Engineer: A leucine on a helix sits at the heart of this site on an SCP2 domain-containing protein from Deinococcus.

The target is: MAESHLGWAAGVSPLPFQNGEELEDLLTRVFQKAADPGPVQGRLALTFAIHAPDAWLRVDGRDGHAASLSRGQSARDASSDLTFAMSGETAHAFWRGELNPVAAITAGKLKLSGPLLRALALAPGLAKVQAAYRAETGGE

The starting nanobody is: QVQLQESGGGLVQAGGSLRLSCAASGNISSILVMGWYRQAPGKEREFVAGINSDDTAYADSVKGRFTISRDNAKNTVYLQMNSLKPEDTAVYYCAAINKLRWPTYWGQGTQVTVSS

Structure prediction before any mutation:
């Protein structure tokens, strides 16, 4: 049976997370390390709505002073200005710097909901988030 | 390929005004959004204003003082900057985003210096 070879699949994971809790832990560390001023400067609340595995992270910069982070159900339930929806695999490639966000949107891998022009405030900080992600995932 | 050329920067007294221009050339039909960013010495580049076919957006720090506009016949975007403050001193960059990249194209920048 083909599934009898799952030992090699189980021994190789392309992702640094096995479930939503691990992904939320990872992203929390990433956004803390990145110290990206974009959400605060833009007065934006962002939600990352990830599936496969299910994970939720919210970055709230609306008060203009400091970004606060939330995760899980509280992040899912809170309203945001921008929502980025994608798979865990897409999220990994995106934050590793291996997938351009416009290309991901065009290919249907990333869905951005909300006022698109306000997402422009995030463009200068993307490299900082990606560098933090690479640092947290063993990376170059 | 898209090329962007900024102009209109300079030295101005606090409270004064400047108008920046950004002329786009090349394959401009692919452009979805144009905008302005700025970078002060020792700081990170930050968003100032953006425009697409339907709408405009502004950073909170410039709302009510800066206006972005577009002249489609000239393929040029403008940033009217009024009530300038020393904190507005920066190199101002024009940017364009097409449907395949983000951000796709940057100009060389134009210096704006606001003296107190």

Analyst: That is target L120, which meets binder V33, Y37 and F47. Every structure and outcome here comes from comparing computed models, and none is measured.

Engineer: Imagine the starting binder with V33Y, D55L and T56I. How does its affinity compare?

Analyst: Far lower, by prediction. In CDR1, V33 rests against target L117 and L120, while the CDR2 pair only grazes L117. Tyrosine may be too bulky there, but the mutant cannot be placed reliably, and no change is isolated.

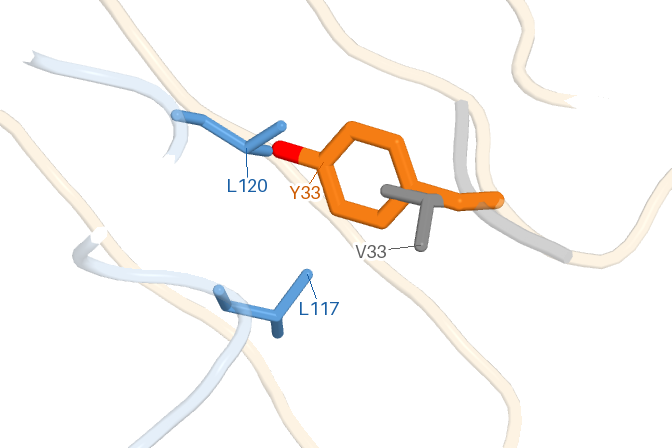
V33Y laid onto the earlier pose by target L117 and L120, with the old side chain gray, the new orange and the target blue. These views use one predicted model apiece and draw its polar contacts as dashes; the description keeps to bonds found in a majority of the models.

Engineer: If it acquires G50R and R101P, which way does binding move?

Analyst: Sharply downward, most likely. G50 in CDR2 skims target L117 and L120, and R101 in CDR3 skims target N100. No dependable pose emerges. Arginine may crowd the leucines, or proline may distort its loop.

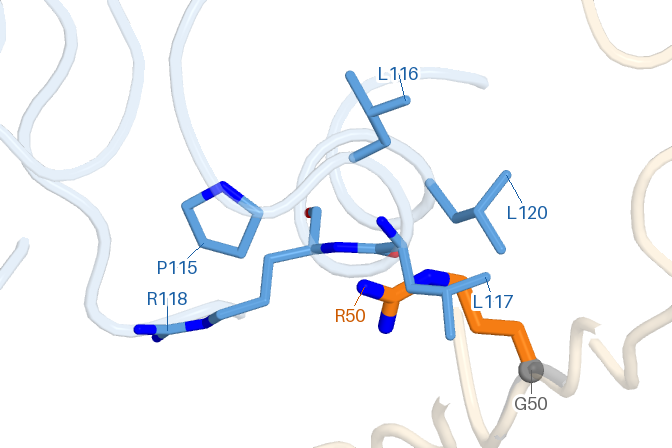
G50R laid onto the earlier pose near target L116, L117 and L120.

Engineer: Is L100G with P103V worth pursuing?

Analyst: No, predicted binding is worse. In CDR3, glycine gains a backbone hydrogen bond to target N100, and valine reaches target A123. These added contacts don't explain the decline.

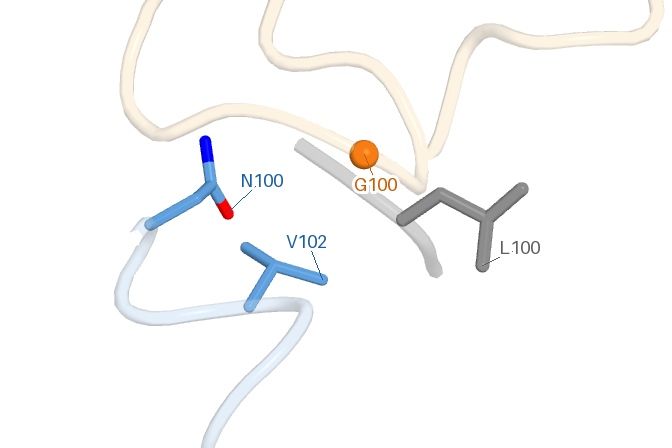
L100G beside target N100 and V102.

Engineer: True or false: V33R with W102D outperforms the start.

Analyst: False, it is expected to bind far worse, with no settled pose. V33 covers the target leucines, and binder W102 leans on target P101. Charges probably suit these nonpolar surfaces poorly.

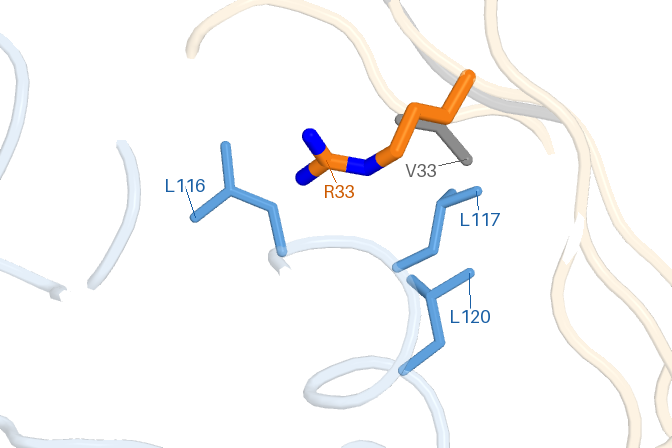
V33R laid onto the earlier pose by target L116, L117 and L120.

Engineer: Up, down or flat for I51V with P103M?

Analyst: Far down in the prediction. I51 in CDR2 hardly reaches target L117, and binder P103 has no steady partner. Those contacts don't explain why the mutant lacks a reliable pose.

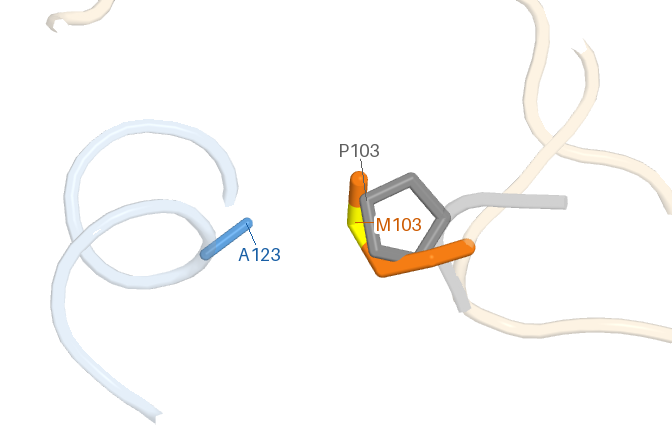
P103M near target A123.

Engineer: Picture A57T, R101K and W102M together. How does affinity compare?

Analyst: It is modelled as far lower, with placement uncertain. A57 in CDR2 sits against target L117. Lysine keeps the charge, so branched threonine or the loss of tryptophan's ring at target P101 seems likelier to be responsible.

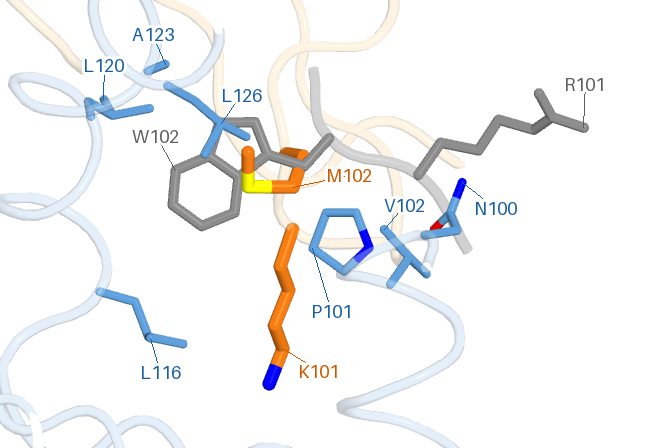
W102M and R101K near target N100, P101 and V102.

Engineer: Suppose it acquires A57Y and L100M. Where does binding go?

Analyst: Upward, by prediction, making this the best design so far. Where alanine meets only target L117, tyrosine also spans G42, L44, R118 and A121 and hydrogen bonds to the G42 backbone. Binder D60 gains a backbone hydrogen bond with target Q41. Methionine merely brushes the target, so tyrosine plausibly contributes more.

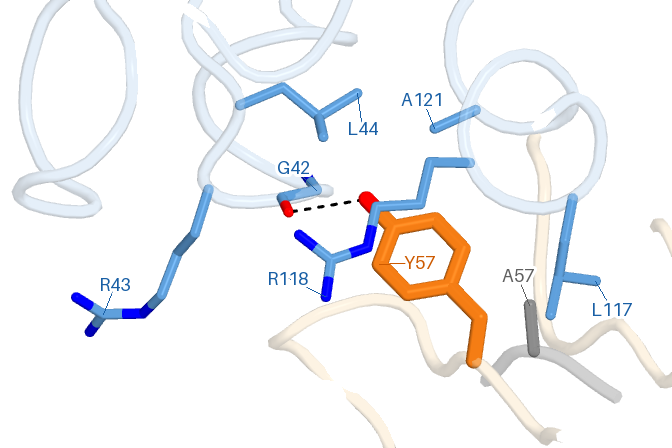
A57Y among target G42, L44, L117, R118 and A121.

Engineer: Is adding I51L and M100F worthwhile?

Analyst: Not for binding, which is predicted to stay about level, so neither is kept. Binder position 51 still grazes target L117, and 100 still grazes target V102. Both seem too peripheral for these hydrophobic swaps to matter.

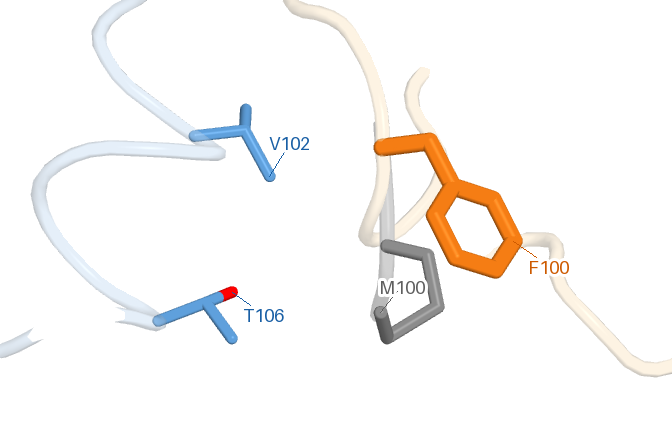
M100F near target V102 and T106.

Engineer: True or false: D55F with R101W beats the best design so far.

Analyst: False, it is expected to underperform. Phenylalanine, like aspartate, scarcely meets target L117. Tryptophan turns a glancing contact into packing against target F84, P101, I105, L112, L116 and A119. That looks attractive and leaves the loss unexplained.

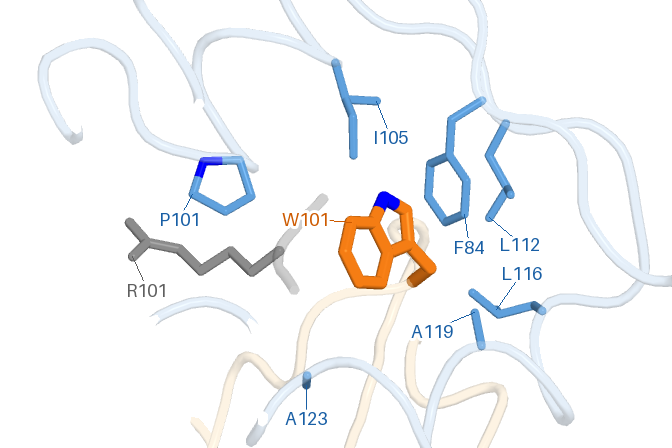
R101W near target F84, I105 and L112, with the old binder laid onto the new pose.

Engineer: Up, down or flat for L32I with Y57K?

Analyst: Steeply down, as computed, with no trustworthy pose. L32 in CDR1 lies against target L116, and isoleucine alters its shape. The likelier problem is that flexible lysine cannot reproduce the ring packing of binder Y57.

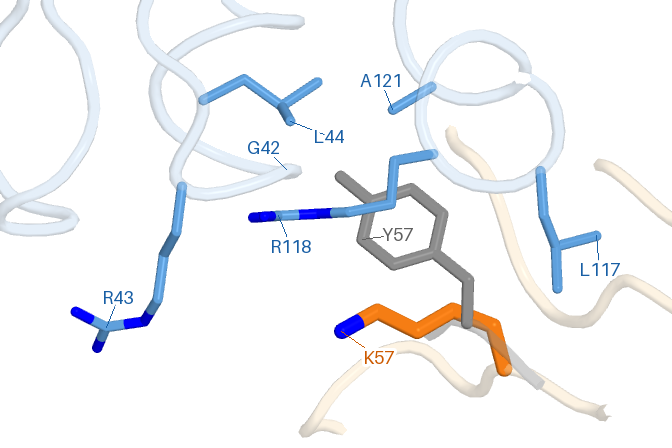
Y57K near target G42, R43, L117 and R118.

Engineer: Imagine V33A with I97F instead. How does affinity compare?

Analyst: Predicted affinity is higher, and both carry forward. Alanine withdraws from target L116 and L120, while phenylalanine in CDR3 takes over isoleucine's contact with L120. Binder N52 regains its starting contact with target L117. Shrinking one side chain may make room for the other.

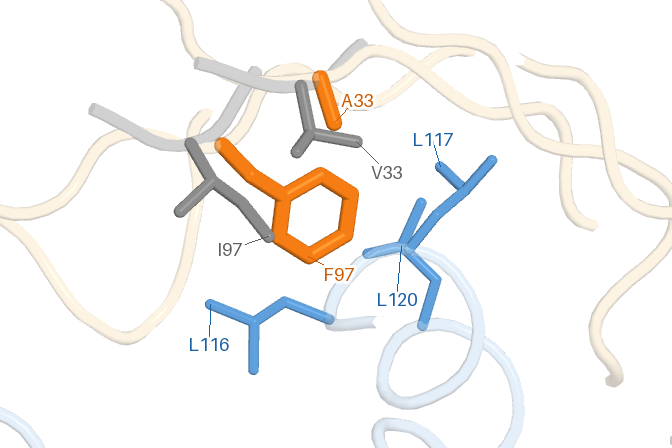
V33A and I97F beside target L116, L117 and L120.

Engineer: If that design acquires I51T, F97I and K99R, which way does binding move?

Analyst: Downward, the models suggest. Isoleucine touches target L116 and L120, threonine stays marginal, and arginine in CDR3 loses lysine's faint contact with target V102. This fits a preference for a ring at binder position 97, without isolating it.

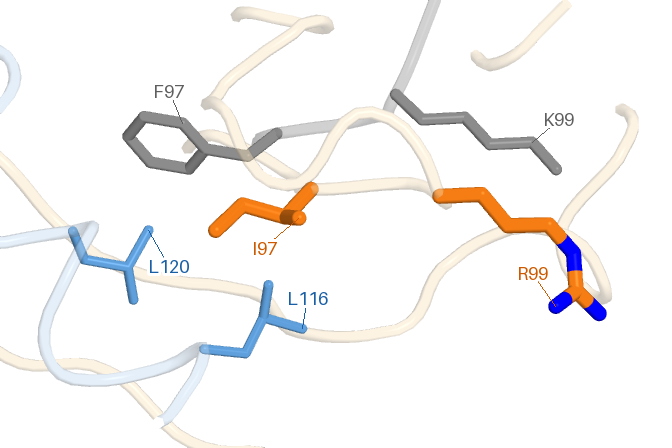
F97I and K99R with target L116 and L120.

Engineer: Is the K99Y, T104P mutant worth pursuing?

Analyst: Yes, it is predicted to bind better, and both changes stay. Tyrosine only brushes target V102 and T106, and binder position 104 has no steady contact before or after. Binder F97 gains target A123 and binder W102 gains target N100, so CDR3 may be settling differently.

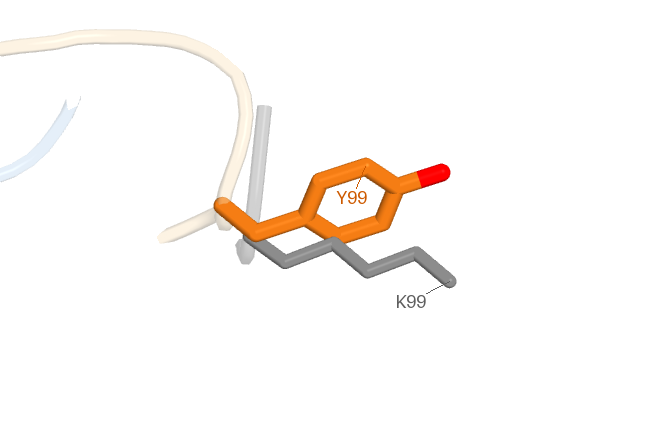
K99Y, with no target residue close enough to draw.

Engineer: True or false: adding G50E and F97L improves binding.

Analyst: False, modelled binding is far worse, and the pose shifts. Glutamate hydrogen bonds to the backbone of target L116 and L117, while leucine keeps target L120 but loses A123. A long, charged replacement for glycine may not fit the earlier arrangement.

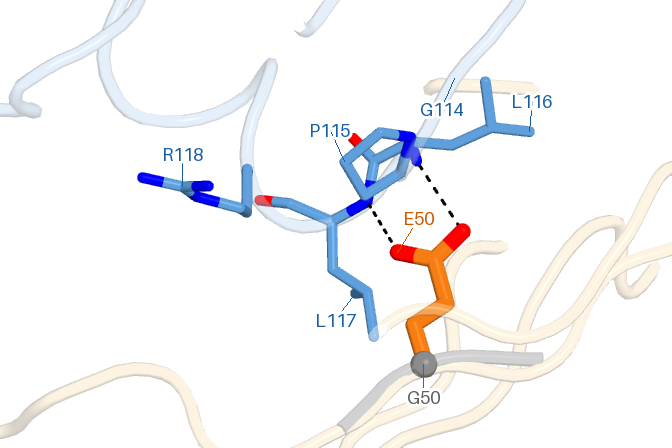
G50E near target P115, L116 and L117, with the old binder laid onto the new pose.

Engineer: Up, down or flat for L32Y, M34V and M100L?

Analyst: Up, by prediction, and all are kept. Binder L32 has no steady contact by this stage, whereas tyrosine reaches target L116, a plausible source of the gain. Binder positions 34 and 100 still only skim target L120 and V102, respectively.

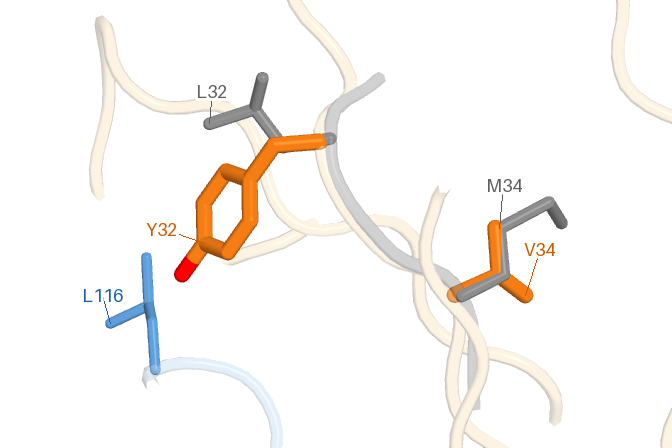
M34V and L32Y with target L116.

Engineer: Imagine that design with Y57N and Y99W. How does affinity compare?

Analyst: Expected affinity is far lower. Asparagine keeps target L117 but loses G42, L44, R118 and the backbone hydrogen bond. Tryptophan stays as peripheral as the tyrosine it replaces, which points toward binder position 57.

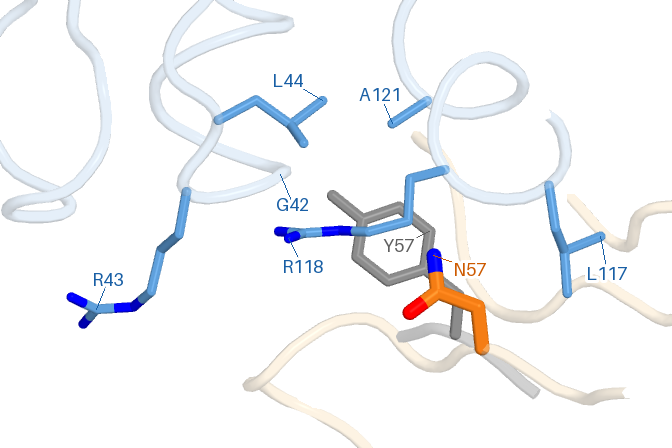
Y57N near target G42, L44, L117 and R118.

Engineer: Which design is best overall?

Analyst: The one carrying L32Y, V33A, M34V, A57Y, I97F, K99Y and T104P, with leucine restored at 100. It is predicted to bind far better than the start, through a confidently modelled interface.

Its sequence is: QVQLQESGGGLVQAGGSLRLSCAASGNISSIYAVGWYRQAPGKEREFVAGINSDDTYYADSVKGRFTISRDNAKNTVYLQMNSLKPEDTAVYYCAAFNYLRWPPYWGQGTQVTVSS

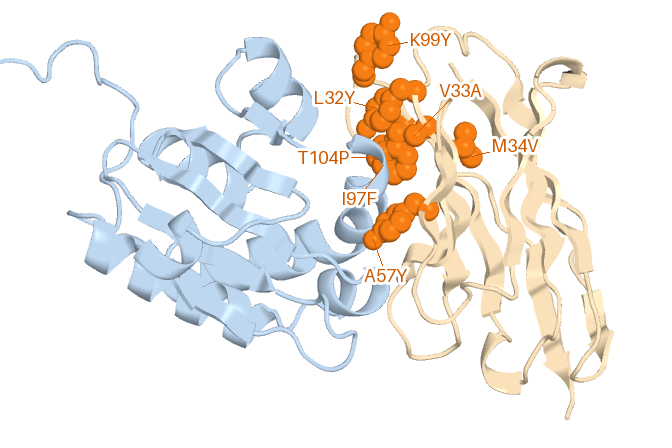
The final complex, with the target pale blue, the binder pale orange and side chains that differ from the start as orange spheres.

Engineer: What does this target want from a binder?

Analyst: The predictions favor aromatic cover for its helical leucines: binder Y32 on target L116, Y57 on L117 and F97 on L120, with small residues at binder positions 33 and 50. Y57 also bonds to the target's G42 backbone, and binder W102 covers target P101 and its neighbors.

The framework contributes too, though it is never varied. Binder Y37 bonds to the target's L120 backbone, F47 covers target L120 and A121, and acidic E44 and D60 pair with target K128 and R43.

Because the changes come in groups, individual preferences remain inferences. The predictions favor avoiding bulk or charge at binder positions 33 and 50, and keeping the rings at 57, 97 and 102.